# Designing a nanobody against a DUF1840 protein

A tryptophan at the very end of the target chain is this site's most distinctive residue, surrounded by side chains of the starting nanobody. The target is a DUF1840 domain-containing protein from Alcaligenaceae.

Target sequence: MLIKFVSKASGSILMLAKDALPVLIAAGKHFDNDEVPPRGVFTVAQLPTALVNLKEAMHNAVEPEEREDEDLPKQKLNIVQAVGFKQRAFPLFEMLREAEKAGVDVMWEPADSPW

Starting nanobody: QVQLQESGGGLVQPGGSLRLSCAASGFTSDDYLDNWVRQAPGEGREWVSSIVSYDGSTYYADSVKGRFTIARDNVKNTLYLLMDSLKSDDTAVYYCARIDAKYGVWTPSFASWGQGTQVTVSS

Computed backbone of the complex, before any changes:
Amino acid sequence: MLIKFVSKASGSILMLAKDALPVLIAAGKHFDNDEVPPRGVFTVAQLPTALVNLKEAMHNAVEPEEREDEDLPKQKLNIVQAVGFKQRAFPLFEMLREAEKAGVDVMWEPADSPW
Amino acid sequence: QVQLQESGGGLVQPGGSLRLSCAASGFTSDDYLDNWVRQAPGEGREWVSSIVSYDGSTYYADSVKGRFTIARDNVKNTLYLLMDSLKSDDTAVYYCARIDAKYGVWTPSFASWGQGTQVTVSS
């Protein structure tokens, strides 16, 4: 599932639901069966706690193995294999921070909303 | 920067089929999201379909699932949209858009856009 994060304080972000799941859990969300629902929200009231949780998780993460000196196959996986939790969490953390400063929600929704 | 050029639009009867093409040239990264987006007269832009560059996974809007197929030829650097069972509601200008990943995510406001190709479905 391709999901879109939106906030009045920031430009939108697209992410695969499978990649968003660990970031959302780290920010304090809980989901049945570890499945990201098609829609969700961090309300203004939730933002301070979400930011603390996500920042702590980014500092303490059990990181995937980082591959600095290894060449990856140029095939379907020619991207950096170690695009990990910290890298994906950073843009969402910035969105949550800007939303807290502006006093607005952060939401996610299916990618079919207007572009 | 990547440059995108759509083709393959035209007039078609309801129930008909079309194949759209989007030729890409210029700079290309290995991590991008290729998209089809459409705009009907007087409407906002509607997402249609996406394909992920590195694993070929595909995603569709509910309105086109089972009727449209996104595909990519990496040798030709060309994106396709195969449209079957066309309806009058599919009438729109169809754009291809490429979003290069930044920090492991895709940001639509930084997309590169083609000029669009008209699809008209009329009885």
């Amino acid at each position: 599932m391709l999901i879109k994060f939106v906030s009045k304080a920031s430009g939108s972000i697209l992410m695969l639901a499978k990649d968003a799941l660990p970031v959302l859990i780290a920010a304090g969300k809980h989901f049945d069966n570890d499945e990201v629902p098609p829609r969700g929200v961090f309300t203004v009231a939730q933002l301070p706690t979400a930011l603390v949780n996500l920042k702590e998780a980014m500092h303490n993460a059990v990181e995937p193995e980082e591959r600095e000196d290894e060449d990856l196959p140029k095939q379907k996986l020619n991207i950096v294999q170690a695009v990990g939790f910290k890298q994906r969490a950073f843009p969402l953390f910035e969105m949550l921070r800007e939303a807290e400063k502006a006093g607005v929600d952060v939401m996610w929704e299916p990618a079919d909303s207007p572009w | 920067q990547v440059q995108l050029q759509e083709s393959g639009g035209g007039l078609v009867q309801p129930g008909g089929s079309l194949r759209l093409s989007c030729a890409a040239s210029g700079f290309t990264s290995d991590d991008y999201l290729d998209n089809w987006v459409r705009q009907a007269p007087g409407e906002g832009r509607e997402w249609v379909s996406s394909i992920v560059s590195y694993d070929g996974s595909t995603y569709y809007a509910d309105s086109v699932k089972g009727r449209f197929t996104i595909a990519r030829d990496n040798v030709k650097n060309t994106l396709y949209l195969l449209m079957d069972s066309l309806k009058s509601d599919d009438t729109a200008v169809y754009y291809c858009a490429r979003i290069d990943a930044k920090y492991g995510v895709w940001t639509p406001s930084f997309a590169s856009w083609g000029q669009g190709t008209q699809v008209t479905v009329s009885s």

Every structure here is predicted, and every verdict on binding comes from scoring those models rather than from measurement. Numbering is sequential along each chain, with no antibody scheme. Residues belong to the binder unless labelled as the target's.

Initially, Asn35, Val37, Trp47, Ile99, Pro108 and Trp113 gather around target Trp115, while Arg45 forms a backbone hydrogen bond with it.

## Round 1

Q: Tyr54 in CDR2 only grazes target Leu16, Asp19 and Ile79. What does Tyr54Trp do?

A: It is predicted to be very damaging, and the starting design remains the current lead. The variant cannot be placed reliably, perhaps because the larger ring lacks room.

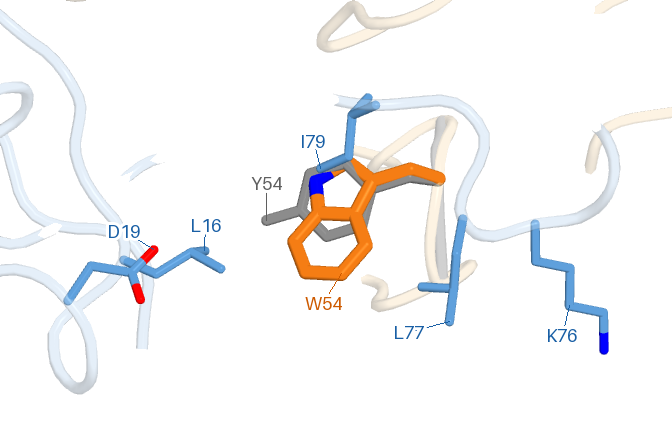
Tyr54Trp overlaid on the earlier pose near target Leu16, Asp19 and Ile79, with the old side chain gray, the new one orange and target residues blue. In every panel, a dashed line is a polar contact in that particular model; the description keeps to bonds found in a majority of the models.

## Round 2

Q: Thr107 in CDR3 brushes target Ser12. How does Thr107Ile fare?

A: Predicted affinity falls sharply, so threonine stays. No dependable complex emerges. Both residues are beta-branched, which points to the added bulk or lost hydroxyl as a possible cause.

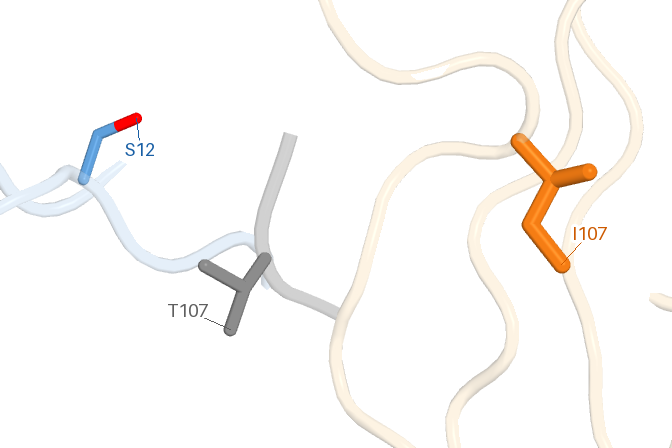
Thr107Ile overlaid on the earlier pose beside target Ser12.

## Round 3

Q: Pro108 in CDR3 rests against target Leu14 and Trp115. What follows from Pro108Ile?

A: The modelled interface improves greatly, making this the current lead. Ile108 keeps those contacts, reaches target Lys4 and forms a backbone hydrogen bond with target Ser12. Tyr103 also meets target Gln87. Proline lacks a backbone NH, so replacing it probably lets the loop pair further along the target strand.

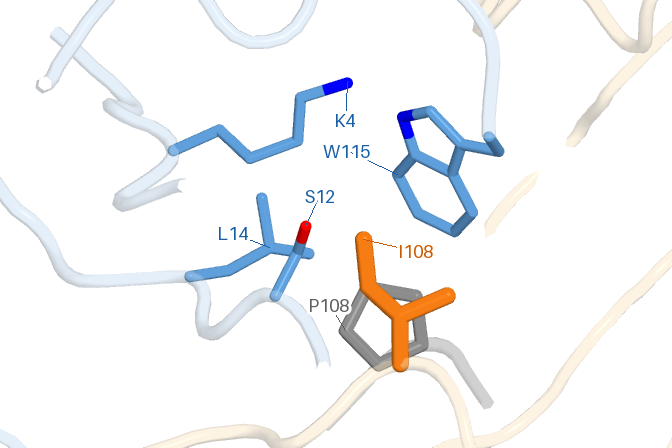
Pro108Ile among target Lys4, Ser12, Leu14 and Trp115.

## Round 4

Q: In CDR3, Lys102 has no stable partner, while Trp106 touches target Leu2, Leu14 and Leu16 and bonds to the Leu14 backbone. What happens with Lys102Tyr and Trp106Tyr?

A: The pair scores above the current lead and is carried forward. Tyr102 lies against target Gln87 and Pro91, while Tyr106 retains only the packing and bond with target Leu14. Tyr103 gains packing with target Arg88, and Ile108 with target Ser12. Covering the target helix with a ring may outweigh the lost leucine contacts, but neither mutation is tested alone.

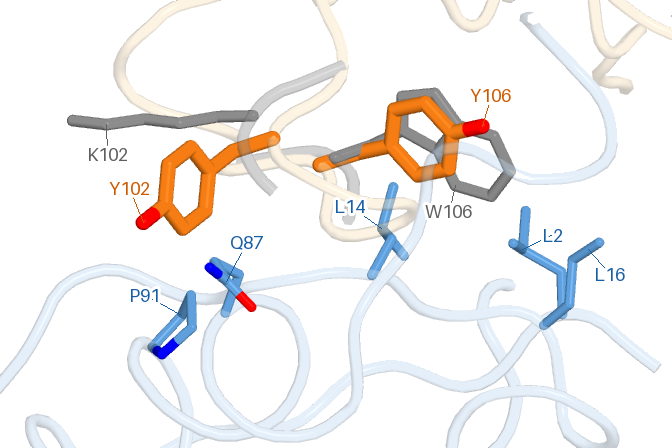
Trp106Tyr and Lys102Tyr with target Leu2, Leu14, Leu16, Gln87 and Pro91.

## Round 5

Q: Val52 in CDR2 contacts target Leu16, and Ile99 in CDR3 contacts target Trp115. What comes of Val52Leu with Ile99Leu?

A: The variant is far inferior by the score and is dropped. Leu99 still meets target Trp115, but Leu52 only skims target Leu16. Trp47, Tyr102 and Ile108 lose packing with target Leu2, Pro91 and Ser12, respectively. All these aliphatic substitutions preserve hydrophobicity, so shape probably matters at one or both positions.

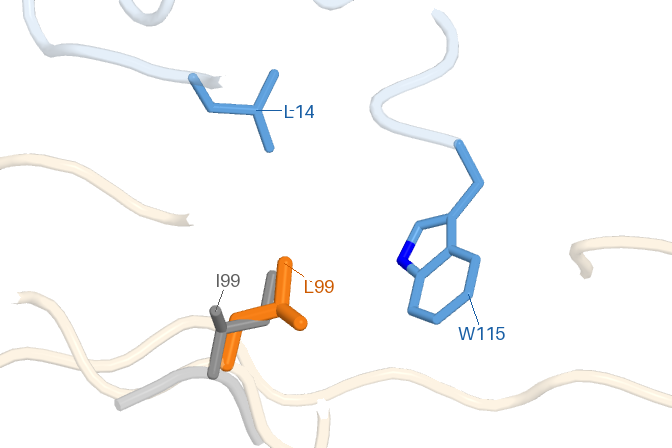
Ile99Leu beside target Leu14 and Trp115.

## Round 6

Q: In CDR3, Tyr102 touches target Gln87 and Pro91, Val105 sits among target Ile13, Met15, Arg88 and Pro91, and the binder's Ala111 has no regular contact. How do Tyr102Gly, Val105Ile and Ala111Ile perform?

A: Together they are predicted to be severely damaging, and none is kept. With no trustworthy pose, the lost ring and crowding at position 105 are only plausible explanations.

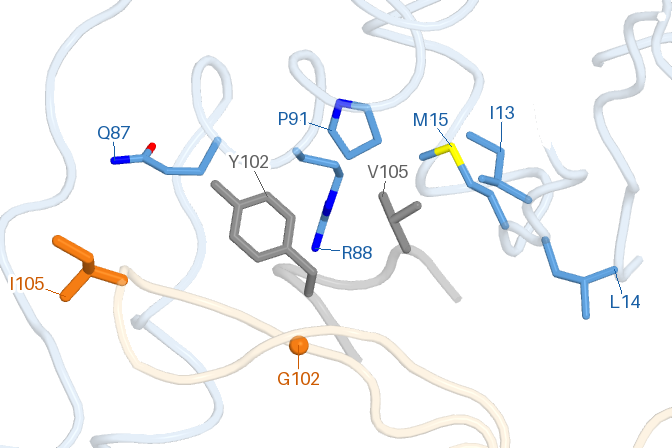
Val105Ile and Tyr102Gly overlaid on the earlier pose near target Ile13, Met15, Gln87, Arg88 and Pro91.

## Round 7

Q: Tyr54 now lacks a steady partner, Tyr59 in CDR2 covers target Met1, Leu2 and Leu16, and Tyr106 pairs with target Leu14. What do Tyr54Asn, Tyr59Asp and Tyr106Arg do?

A: The modelled interface deteriorates badly, and the current lead stands. The binder shifts: Asn54 reaches target Gln81 and Val83, Asp59 bonds to the target Met1 backbone, and Asp55 forms a salt bridge with target Arg88. Arg106 disengages, and Arg45 loses its bond to target Trp115. The new polar contacts apparently cannot replace the old arrangement.

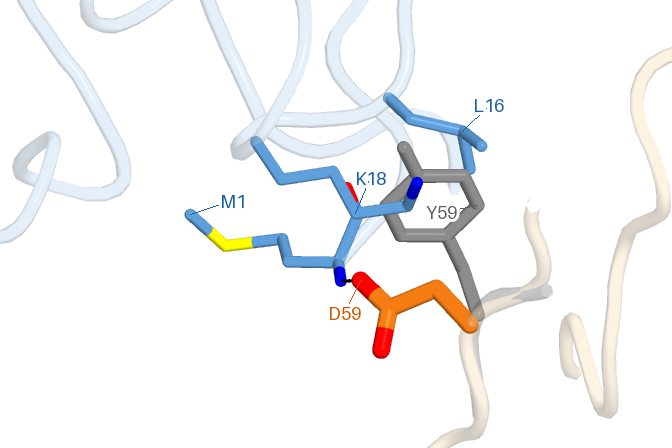
Tyr59Asp near target Met1, Leu16 and Lys18, with the old binder overlaid on the new pose.

## Round 8

Q: Thr107 now leans on target Ile13. What is the effect of Thr107Tyr?

A: It scores far below the current lead and is discarded. Tyr107 touches target Ile13 and Pro91, but Tyr102 loses that proline, and Tyr103 trades target Arg88 for target Phe90 and Pro91. Together with round 2, this suggests that position 107 needs a small, polar side chain.

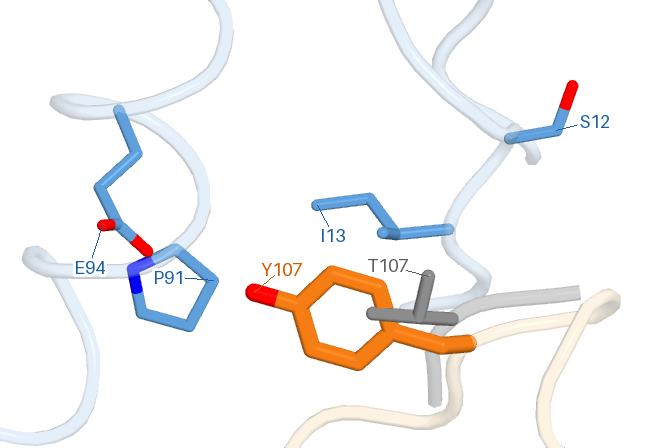
Thr107Tyr with target Ser12, Ile13, Pro91 and Glu94.

## Round 9

Q: Leu33 in CDR1 touches target Leu2, Asp55 in CDR2 has no lasting contact, and Ile108 engages target Lys4, Ser12, Leu14 and Trp115. What about Leu33Pro, Asp55Glu and Ile108Leu?

A: Predicted affinity falls steeply, leaving the current lead unchanged. The binder's placement becomes uncertain. Proline might distort CDR1, or leucine might fit poorly at 108, but the effects cannot be separated.

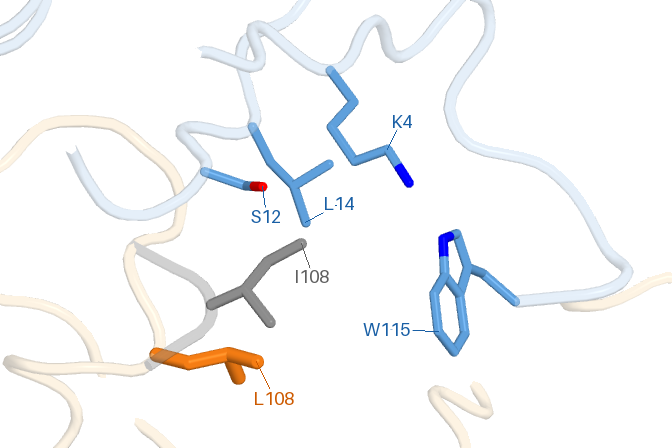
Ile108Leu with target Lys4, Ser12, Leu14 and Trp115.

## Round 10

Q: Tyr102 meets target Gln87 and Pro91, Tyr103 meets target Val83, Gln87 and Arg88, and Tyr106 holds target Leu14. How do Tyr102Gln, Tyr103Asp and Tyr106Met fare?

A: They score far below the current lead and are set aside. The binder docks differently, with Gln102 bonding to target Gly28 and His30, Asp103 near the like-charged target Asp32, and Met106 against target Trp115. The tyrosines collectively seem to keep CDR3 in place.

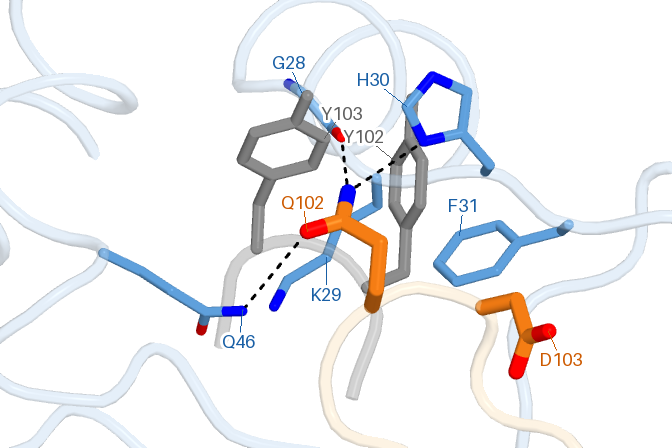
Tyr103Asp and Tyr102Gln near target Gly28, Lys29 and His30, with the old binder overlaid on the new pose.

## Round 11

Q: Asn35 in CDR1 touches target Trp115, Tyr102 covers target Gln87 and Pro91, and Gly104 grazes target Leu14, Met15, Asp19 and Arg88. What results from Asn35Ile, Tyr102Gln and Gly104His?

A: The modelled interface deteriorates greatly, so none is retained. Ile35 keeps target Trp115 and His104 finds target Val83, but Gln102 has no stable partner. Ile99 and Tyr103 lose packing with target Trp115 and Arg88, respectively. Removing a ring while enlarging glycine may displace the loop.

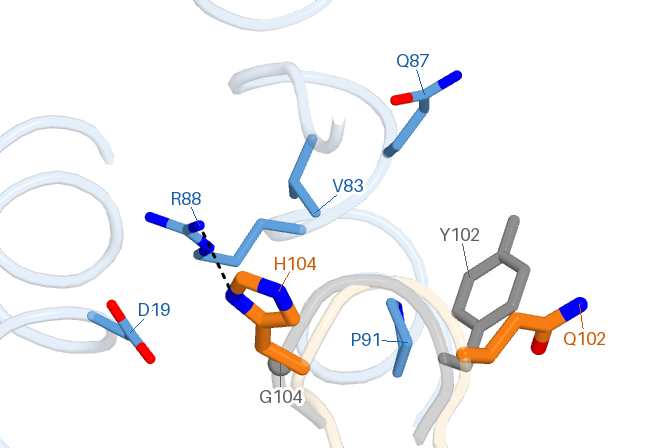
Gly104His and Tyr102Gln with target Asp19, Val83, Gln87, Arg88 and Pro91.

## Round 12

Q: Tyr106 lies against target Leu14 and pairs with its backbone. What does Tyr106Met do alone?

A: It is predicted to be highly damaging, and tyrosine stays. Met106 preserves both interactions, yet Arg45 loses its bond to target Trp115, Trp47 leaves target Leu2, and Tyr102 leaves target Pro91. A flexible chain may support the surrounding interface less well than tyrosine does.

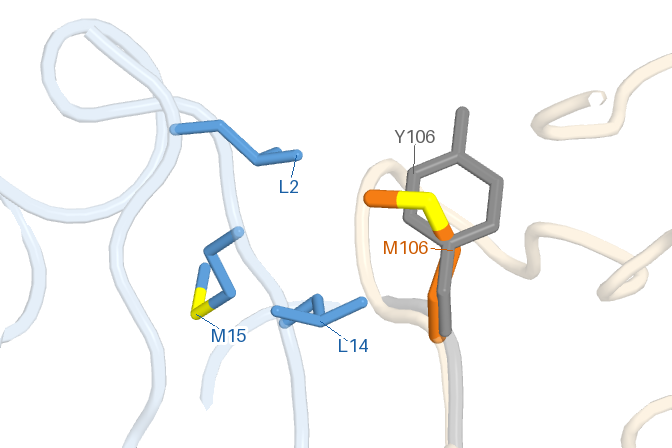
Tyr106Met beside target Leu2, Leu14 and Met15.

## Round 13

Q: Tyr54 in CDR2, and Asp100 and Ser109 in CDR3, have no consistent target contact. What happens with Tyr54Ser, Asp100Pro and Ser109Glu?

A: Predicted affinity rises, and this becomes the current lead. Ser54 and Pro100 remain without partners, and Glu109 just brushes target Gly11. The contacts do not explain the gain, though proline could stiffen the loop.

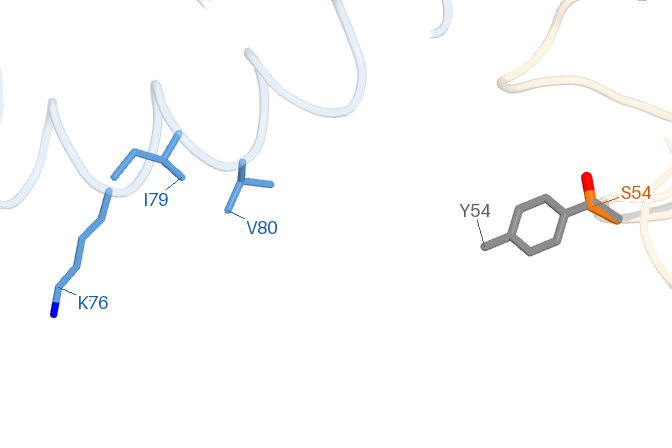
Tyr54Ser with target Lys76, Ile79 and Val80.

## Round 14

Q: Val105 nestles among target Ile13, Met15, Arg88 and Pro91. How does Val105Ile fare alone?

A: It is inferior by the score, so valine remains. Ile105 touches the same residues, suggesting that its extra carbon crowds a space valine already fills.

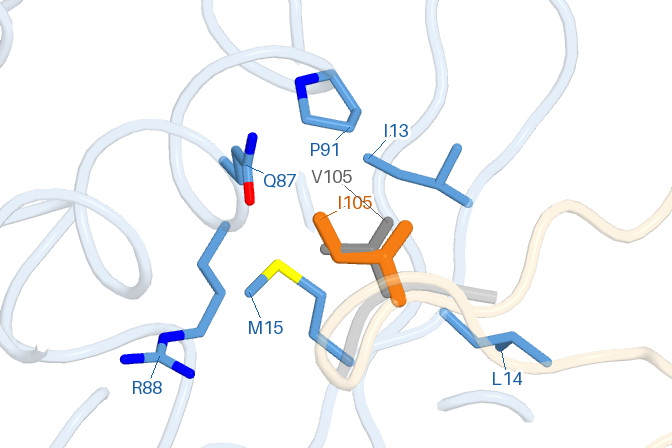
Val105Ile among target Ile13, Met15, Arg88 and Pro91.

## Round 15

Q: Tyr106 still engages target Leu14 through packing and a backbone bond. What follows from Tyr106Phe?

A: Predicted affinity falls a long way, and the mutation is rejected. Phe106 keeps both interactions, but Tyr102 loses target Gln87 and Pro91, and Arg45 loses packing with target Trp115. A ring alone seems insufficient. The hydroxyl may help indirectly, although no target partner for it is evident.

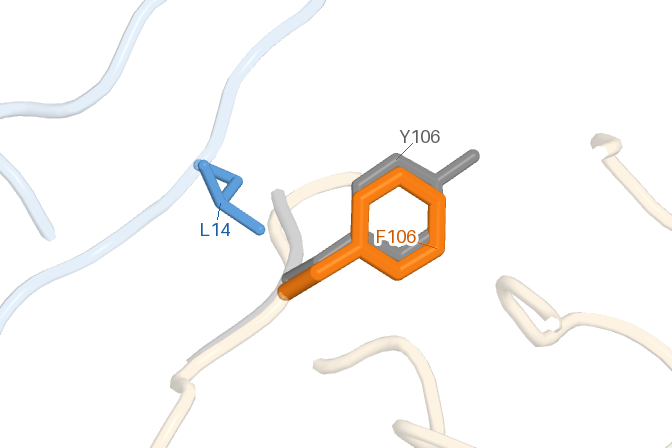
Tyr106Phe beside target Leu14.

## Round 16

Q: Tyr103 rests on target Gln87 and Arg88, and its backbone bonds to that arginine. What does Tyr103Asp do alone?

A: It scores far below the current lead and is not adopted. Asp103 touches target Pro91 instead, with no salt bridge to the arginine. Tyr102 loses its helix contacts, and Trp47 loses target Leu2. This patch appears to favor a broad ring over a short acid.

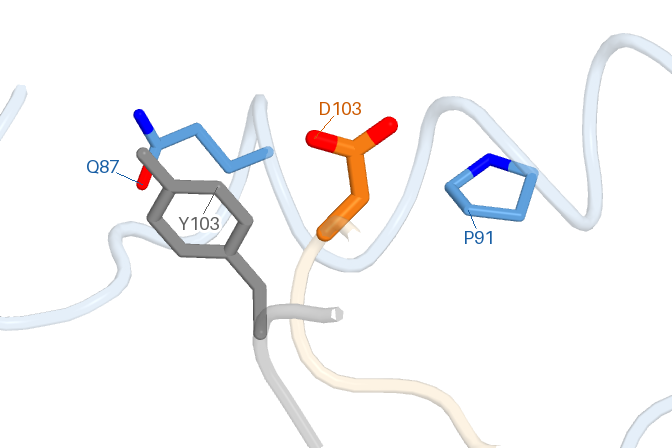
Tyr103Asp near target Gln87 and Pro91, with the old binder overlaid on the new pose.

## The resulting design

The best design comes from round 13 and scores far above the start. It carries Tyr54Ser, Asp100Pro, Lys102Tyr, Trp106Tyr, Pro108Ile and Ser109Glu, and its interface is predicted with confidence.

Final sequence: QVQLQESGGGLVQPGGSLRLSCAASGFTSDDYLDNWVRQAPGEGREWVSSIVSSDGSTYYADSVKGRFTIARDNVKNTLYLLMDSLKSDDTAVYYCARIPAYYGVYTIEFASWGQGTQVTVSS

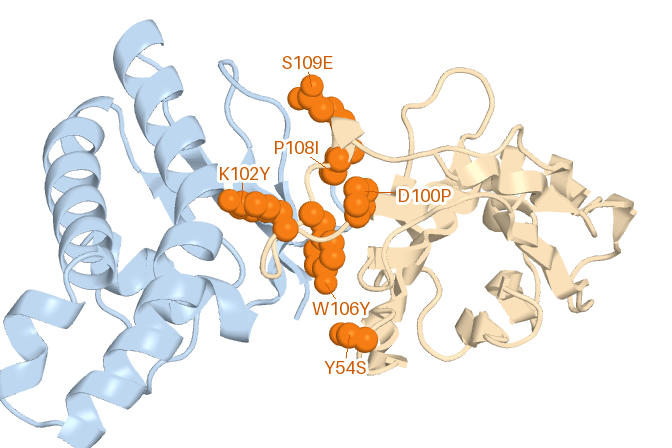
The whole final complex, with the target pale blue, the binder pale orange and side chains that differ from the start as orange spheres.

## What this target wants

The predictions favor a CDR3 whose backbone pairs with target Leu14 and Ser12 through positions 106 and 108, with tyrosine at the former and isoleucine at the latter. They also favor tyrosines at 102 and 103 against the target helix, compact valine at 105 and small, polar threonine at 107.

In the preferred model, Asn35, Val37, Arg45, Trp47, Ile99, Ile108 and Trp113 enclose target Trp115, while Tyr59 covers target Met1, Leu2 and Leu16. Of these, only position 108 is tested alone.

The predictions argue against tryptophan at 54, aspartate at 103, extra bulk at 105 or 107, methionine or phenylalanine at 106, and proline at 108. Even a conservative mutation that keeps its own contacts can cost modelled contacts elsewhere.